Editing an antibody Fv against a DUF86 domain-containing protein

The target is a DUF86 domain-containing protein: MKNDIVYIKHIIDSIEKIESYTDQLGKEGFIKSGLIQDAVIRNLEIIGEATKNISIEFRKEHQGIPWRNMAGLRDVLIHDYFGVDLEIVWNVVEKELSKVKIELIDLI

The starting Fv is: VH: QVQLQQPGTDLVKPGASVKLSCKASGYPITNLWNHWVKQRPGQGLEWIGNINFYSGRTNQNEKFKNKATLTVDKSSSTAYMHLSSLTSEDSAVYYCAIHYDDHSYWGQGTTLTVSS VL: DIVMTQSQKFMSTSVGDRVSVTCKASQNVFNQVAWYQQKPGQSPKALIYSASNRLSGVPDRFTGSGSGTDFTLTISDVQSEDLTEYFCEQNFFLSPTFGGGTKLEIK

Here is the predicted structure of the unmutated complex.
């Protein structure tokens, strides 16, 4: 339980790194940059792994956080046959991560 | 037992406003999203938006951003949706819903009729 | 927005049959799909979450399958109480959307 806050801080840190890497970058710029793609995907995997280490009890108390979506990021990203679906990665980055970060910040 | 209580009906005139309520009980009011869903007669379900009981933050379907305003009163465990500038297109059943512990709980819905 | 399409608005079936209701997402939603049953005059009732996980109290004859963009709710050994309406929902992160619904009717 005390370690849950450490994992939440890791998730927030990874979201902030993704935001930094994609700052002022559009969808087309993301699709054209393999270096940024790799950096973003790695931090999404870190988010997924850190989420899986948060206790069940903590997650049940804070069910407004999309824990399943976050935990599933690692599983989907590492099992893609032809690489990662970049449209989905961009959709998560563009539309979801900042909302998730705001909700997570309230927990620390 | 988890319950979401909504008034059964409301009749209003075009151009008016209405405030729909959804009272939650039977679970800890914590970091959860209260969702609002519209269903016109004989049609499907349309997500309006949600509001977090803990933070008061909202996410809203762009289609409804100028129609619906979502609020919560934590002390009464009640979520509210204010619908403005009512037209006949707003006549529908409005549901509130939550997802709690892998279950989905829905209110019975409020039937809103907008008629001259 | 992610559009959920149930291409068949009505389907005819008989008690005891096997029927499959389909739902297509406009983009990959992984397994983040729920299925709902709605009887006339009642609120929706959740049947399936995360594409294939049956909720407690839902009969074994309801089976969810699919991932990515194509999802199916299968009802084996259809009962008379199953002849009602079914909706899919994507709940990928915070902005859910619903399919248009499929009504099962007696053949």
């Amino acid at each position: 339980m005390k370690n849950d806050i450490v994992y939440i801080k890791h998730i927030i840190d990874s979201i902030e790194k993704i935001e930094s890497y994609t700052d002022q970058l559009g969808k087309e710029g993301f699709i054209k940059s393999g270096l940024i793609q790799d950096a973003v995907i790695r931090n999404l995997e870190i988010i997924g792994e850190a989420t899986k280490n948060i206790s069940i009890e903590f997650r049940k108390e804070h069910q407004g956080i999309p824990w399943r979506n976050m935990a599933g990021l690692r599983d989907v990203l590492i099992h893609d046959y032809f690489g990662v679906d970049l449209e989905i990665v961009w959709n998560v980055v563009e539309k979801e991560l900042s909302k998730v970060k705001i909700e997570l910040i309230d927990l620390i | 037992q988890v319950q979401l209580q909504q008034p059964g009906t409301d009749l209003v005139k075009p151009g008016a406003s209405v405030k729909l309520s959804c009272k939650a009980s039977g679970y800890p009011i914590t970091n959860l999203w209260n969702h609002w869903v519209k269903q016109r007669p004989g049609q499907g379900l349309e997500w309006i938006g949600n509001i977090n009981f803990y933070s008061g933050r909202t996410n809203q379907n762009e289609k409804f951003k100028n129609k619906a305003t979502l609020t919560v009163d934590k002390s009464s465990s009640t979520a509210y949706m204010h619908l403005s500038s009512l037209t006949s297109e707003d006549s529908a059943v409005y549901y509130c819903a939550i997802h709690y512990d892998d279950h989905s709980y829905w209110g019975q819905g409020t039937t809103l009729t907008v008629s001259s | 927005d992610i559009v959920m399409t149930q291409s068949q608005k009505f389907m005819s079936t008989s008690v005891g049959d096997r029927v499959s209701v389909t739902c297509k997402a406009s983009q990959n939603v992984f397994n983040q799909v729920a299925w709902y049953q709605q009887k006339p005059g009642q609120s929706p009732k959740a049947l399936i979450y995360s594409a294939s996980n049956r909720l407690s109290g839902v009969p074994d004859r309801f089976t969810g399958s699919g991932s990515g963009t194509d999802f199916t709710l299968t009802i084996s050994d259809v009962q008379s109480e199953d002849l009602t309406e079914y909706f899919c929902e994507q709940n990928f992160f915070l902005s859910p959307t619903f399919g248009g619904g499929t009504k099962l009717e007696i053949k």

HC and LC mark the antibody's heavy and light chains, each numbered sequentially. All structures and all gains, losses and neutral effects described here are computed estimates, not measurements.

The HC lies against the target's loop at Gln63 and Gly64. HC Arg57 forms salt bridges with target Glu103 and Asp106, and HC Asp102 with target Arg68. LC Phe30, Phe92 and Phe93 cover a largely nonpolar helical surface. Each mutant is compared with the parent, the best design so far.

1. HC Asn31 to Phe with LC Gln32 to Tyr is predicted to be damaging. In CDR-H1, Phe31 keeps its backbone bond to target Gly64 and adds packing on His62. In CDR-L1, Tyr32 trades a hydrogen bond to target Asn69 for one to the Arg68 backbone. LC Tyr49 loses Arg68, so the larger ring may displace a useful neighbour.

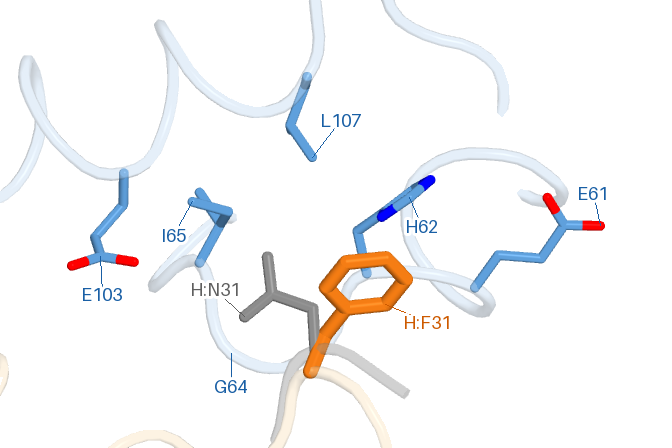
HC Asn31 to Phe near target His62 and Gly64, with the old side chain gray, the new one orange and target residues blue. These views use one predicted model apiece and draw its polar contacts as dashes; some don't hold up in repeat predictions, and the text doesn't count them.

2. LC Leu94 to Phe, in CDR-L3, is predicted to be advantageous. Leucine packs only against target Lys99, whereas the ring also reaches Pro66, Val100 and Glu103. It probably fills nonpolar space that leucine leaves open. This mutant becomes the parent.

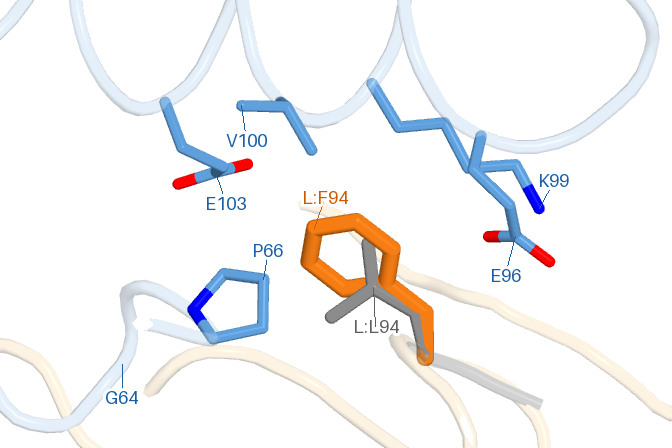
LC Leu94 to Phe with target Pro66, Lys99, Val100 and Glu103.

3. Pairing HC Arg57 to Tyr with LC Phe30 to Tyr is predicted to be severely damaging, and no reliable binding pose emerges. Tyrosine cannot replace the CDR-H2 arginine's salt bridges to target Glu103 and Asp106. The LC edit adds a hydroxyl to a ring that rests on target Gly72 and Val76. Either could be responsible.

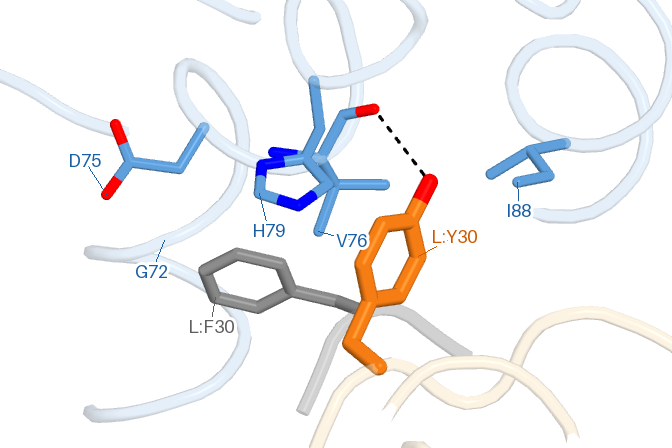
LC Phe30 to Tyr with target Gly72, Asp75 and Val76.

4. For LC Phe93 to Asn, the prediction is heavy damage, with no dependable placement on the target. The parent's CDR-L3 ring touches target Pro66, Asn69, Leu73, Val92, Glu96 and Val100. A small polar amide presumably cannot fill this mostly hydrophobic site.

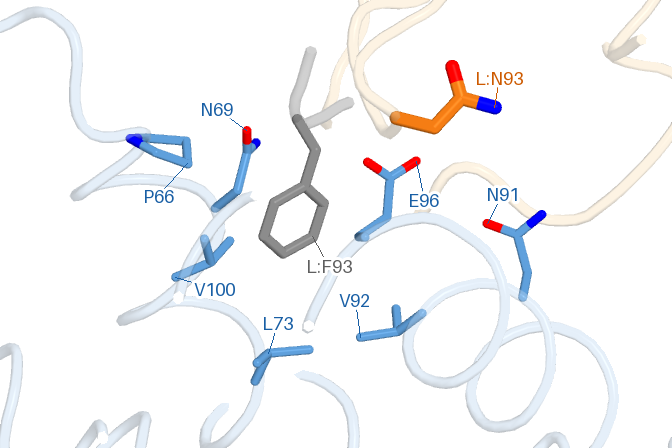
LC Phe93 to Asn, laid onto the parent's pose, with target Pro66, Leu73, Val92 and Val100.

5. Four LC edits, Asn28 to Lys, Asn91 to Tyr, Phe93 to Thr and Phe94 to Tyr, are together predicted to be highly damaging. The pose is uncertain. In the parent, LC Asn28 rests on target Ile88 and LC Asn91 grazes target Asn69. Losing the Phe93 ring could suffice, given mutant 4, though the other edits may contribute.

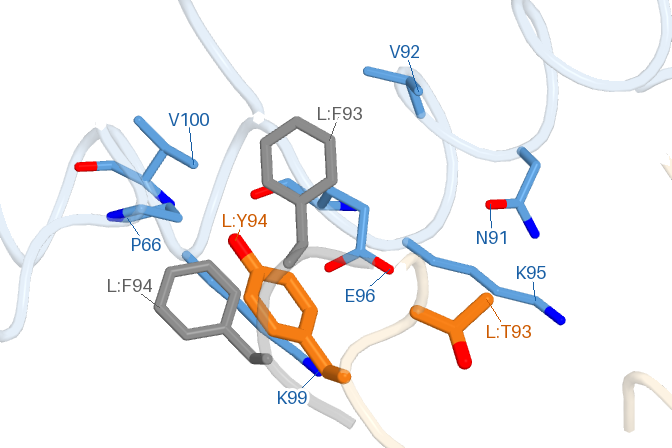
LC Phe93 to Thr and Phe94 to Tyr, laid onto the parent's pose, with target Pro66, Val92 and Val100.

6. LC Phe93 to Lys is predicted to be very damaging, again leaving no trustworthy pose. Lysine is long and could in principle pair with target Glu96, but it lacks the ring's broad face and brings a charge among valines. Neither length nor charge seems to substitute for hydrophobic bulk.

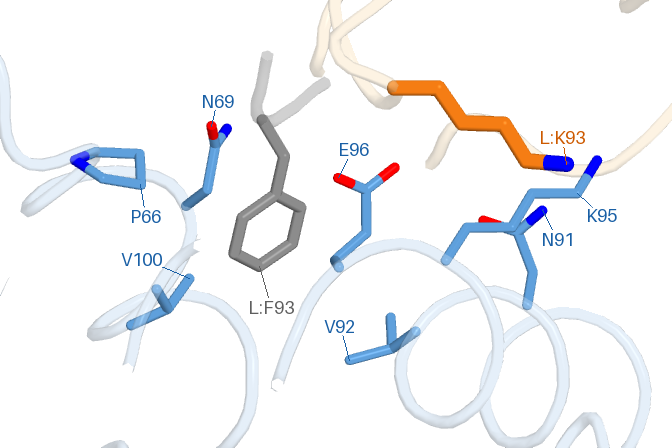
LC Phe93 to Lys, laid onto the parent's pose, with target Val92, Glu96 and Val100.

7. HC Leu32 to Thr, in CDR-H1, is predicted to be tolerated, with little change. Leucine's packing on target Gln63 gives way to a faint touch on Gly64. HC Asp101 loses a hydrogen bond to Gln63, while HC Tyr54 gains packing on target Asp106. These shifts may cancel out, and the parent stays.

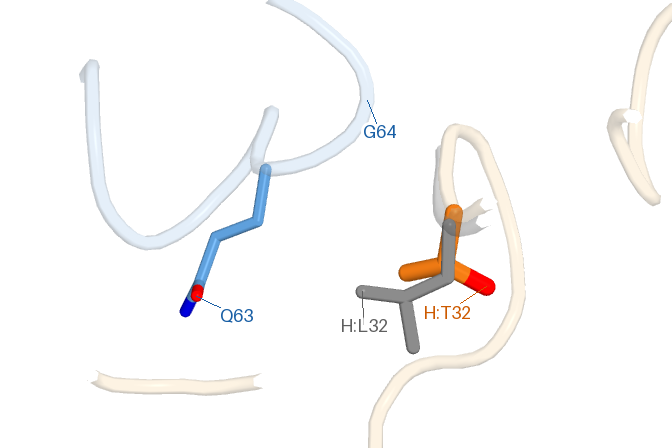
HC Leu32 to Thr with target Gln63 and Gly64.

8. Combining HC Ser55 to Val with LC Phe94 to Tyr is predicted to be strongly damaging. Valine, like serine, only brushes target Glu103 and Asp106. Tyr94 keeps target Pro66, Lys99 and Val100 but loses Glu103, and hydrogen bonds to target Gln63 and Asn91 disappear elsewhere. The hydroxyl may fit poorly, although valine's share is unknown.

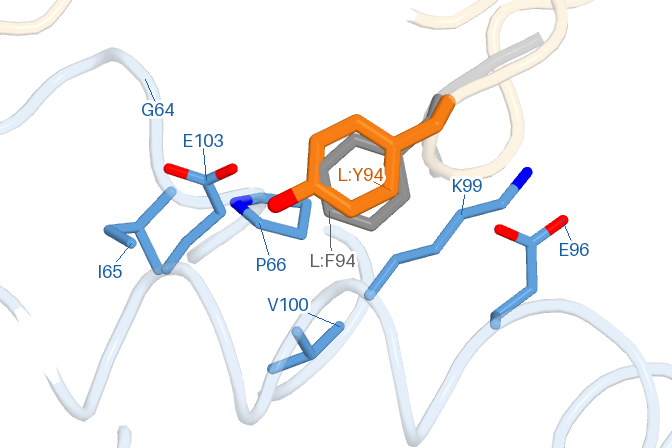
LC Phe94 to Tyr with target Pro66, Lys99, Val100 and Glu103.

9. With HC Pro28 to Leu and HC Asn52 to Leu, the predicted effect is advantageous. Proline has no stable contact, but Leu28 packs against target Glu61, and nearby HC Asn31 now bonds to that residue's backbone while giving up contacts with His62 and Gln63. Position 52 stays marginal, near target Glu103. CDR-H1 may sit better, though neither edit is tested alone. Both pass into the new parent.

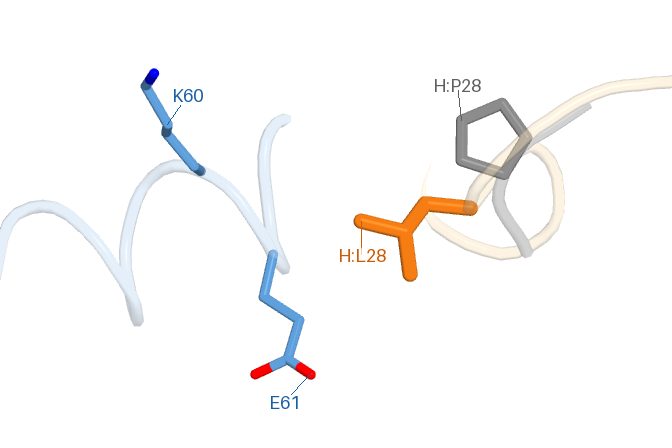
HC Pro28 to Leu with target Lys60 and Glu61.

10. HC Tyr100 to Trp plus LC Phe94 to Gln is predicted to do major damage. In CDR-H3, tryptophan retains packing on target Gln63 and adds a bond to the Lys60 backbone. Glutamine gives up all of Phe94's packing and merely skims target Glu96. HC Asp101 gains a salt bridge to target Lys60, but HC Asp102 loses its own to Arg68. The new polar contacts apparently cannot repay these losses.

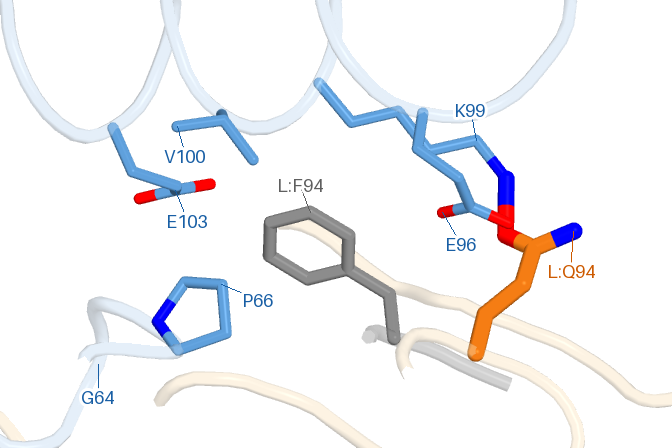
LC Phe94 to Gln with target Pro66, Glu96, Lys99 and Val100.

11. HC Asn31 to Ser, alongside LC Tyr49 to Trp, Phe92 to Tyr and Phe94 to Leu, is predicted to be severely damaging. No convincing pose forms. The edits alter contacts with target Glu61, Arg68 and Val92, and undo the gain of mutant 2. Since the starting design docks with Leu94, that reversal is unlikely to explain everything.

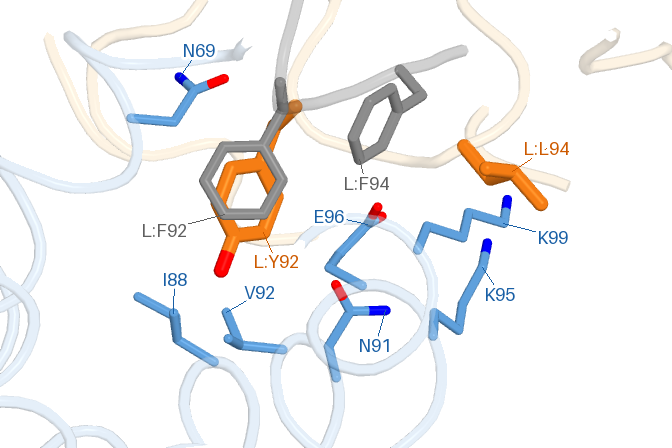
LC Phe94 to Leu and Phe92 to Tyr, laid onto the parent's pose, with target Ile88, Val92 and Lys99.

12. A mutant carrying HC Leu28 to His, Tyr54 to Gly, Arg57 to Thr and Asp102 to Gly is predicted to be highly damaging and cannot be placed with confidence. It removes the side chains that form salt bridges with target Glu103, Asp106 and Arg68, and changes those packing on Glu61 and Asp106. Lost charge pairing is a plausible cause.

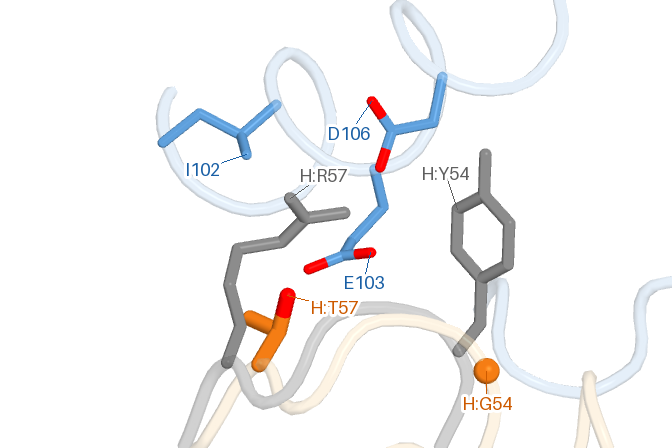
HC Arg57 to Thr and Tyr54 to Gly, laid onto the parent's pose, with target Ile102, Glu103 and Asp106.

13. HC Leu28 to Asp, Asn59 to Lys and Asp101 to Glu, with LC Asn28 to Ser, are predicted to be very damaging. Lys59 trades a hydrogen bond to target Lys99 for packing there and a salt bridge to Glu103, and Glu101 pairs with target Lys60. However, Asp28 leaves target Glu61, perhaps through repulsion, and Ser28 scarcely reaches target Ile88. The contacts do not fully explain so large a drop.

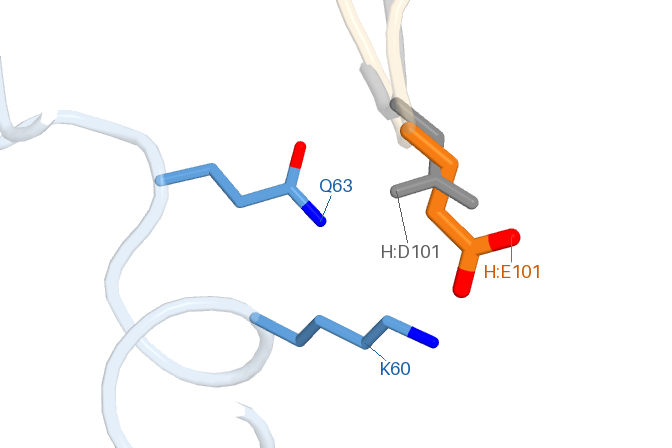
HC Asp101 to Glu with target Lys60 and Gln63.

14. HC Tyr54 to Arg and Tyr100 to Lys, with LC Gln32 to Met and Asn91 to Gln, are predicted to be advantageous. The HC edits give up packing on target Asp106 and Gln63, though Arg54 brings positive charge near the acidic patch. Met32 loses a hydrogen bond to target Asn69 but still packs on it and Arg68, while the Gln91 backbone now bonds to Asn69. LC Phe30 trades target Asp75 for Gly72 and Leu73, and LC Phe92 regains Ile88. Better LC seating may explain the gain. All four edits enter the parent.

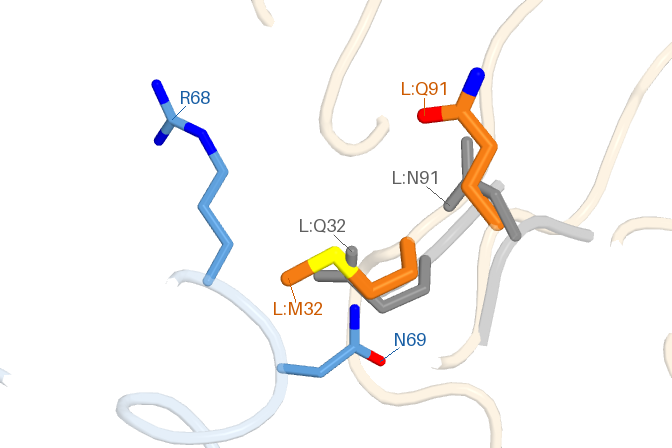
LC Gln32 to Met and Asn91 to Gln with target Arg68 and Asn69.

15. The prediction for HC Asn31 to His, His99 to Asn and His103 to Asp, with LC Phe30 to Leu, is neutral. His31 preserves the bonds to the target backbone at Glu61 and Gly64, and HC positions 99 and 103 make no lasting contact before or after. Leu30 keeps target Leu73 and Val76 and swaps Gly72 for Ile88, suggesting that an aliphatic group can serve here. The parent is retained.

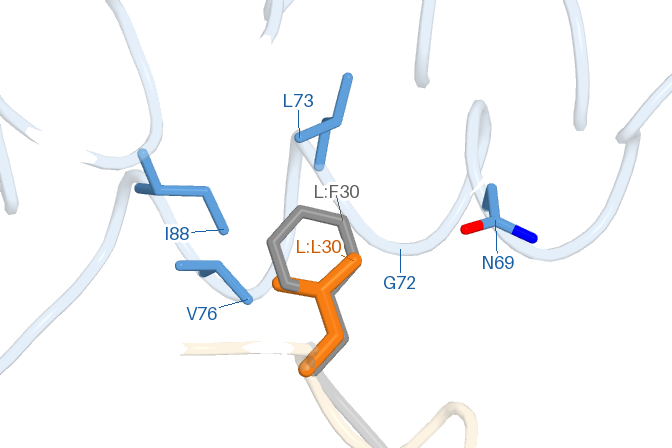
LC Phe30 to Leu with target Gly72, Leu73, Val76 and Ile88.

16. HC Asn31 to Asp and Leu52 to Lys, with LC Tyr49 to Ile and Phe94 to Pro, are predicted to be severely damaging, with no reliable pose. HC Leu52 and LC Tyr49 make only glancing contacts in the parent. Proline, however, removes the ring on target Pro66 and Val100 and may distort CDR-L3, while Asp31 puts negative charge near target Glu61.

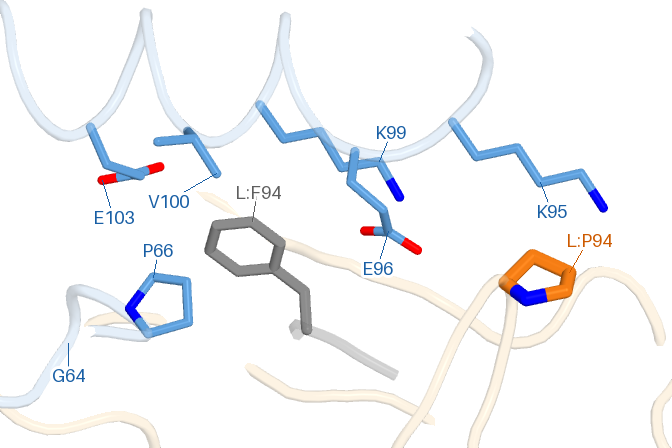
LC Phe94 to Pro, laid onto the parent's pose, with target Pro66, Lys99 and Val100.

The best design is mutant 14, predicted to be far better than the start and modelled with a confident interface. It carries HC Leu28, Leu52, Arg54 and Lys100, and LC Met32, Gln91 and Phe94.

Its sequence is: VH: QVQLQQPGTDLVKPGASVKLSCKASGYLITNLWNHWVKQRPGQGLEWIGNILFRSGRTNQNEKFKNKATLTVDKSSSTAYMHLSSLTSEDSAVYYCAIHKDDHSYWGQGTTLTVSS VL: DIVMTQSQKFMSTSVGDRVSVTCKASQNVFNMVAWYQQKPGQSPKALIYSASNRLSGVPDRFTGSGSGTDFTLTISDVQSEDLTEYFCEQQFFFSPTFGGGTKLEIK

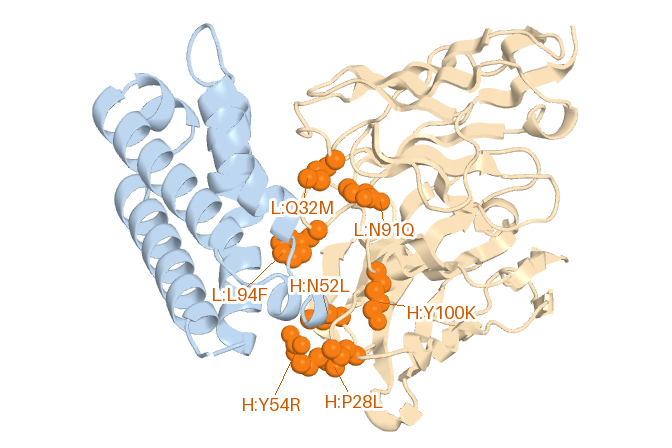
The final complex, with the target pale blue, the Fv pale orange and side chains that differ from the start as orange spheres.

Against this target, the predictions favor a hydrophobic CDR-L3. The clearest evidence is for phenylalanine at LC 93 and 94, covering target Pro66, Val92, Lys99 and Val100. LC Phe92 and either Phe or Leu at LC 30 extend that cover toward target Ile88, Leu73 and Val76.

Around this core, the favored designs keep HC Arg57 against target Glu103 and Asp106, HC Asp102 against Arg68, and HC Trp33 and position 31 bonded to the Gly64 backbone. HC Leu28 on target Glu61, and LC Met32 and Gln91 at Asn69, also belong to the best design. Support for these residues is less direct, since none is edited alone.

The predictions argue against polar or charged replacements at LC 93 and, less directly, against giving up LC Phe94 or the existing salt bridges. New hydrogen bonds and charge pairs do not rescue the mutants that also shed established packing.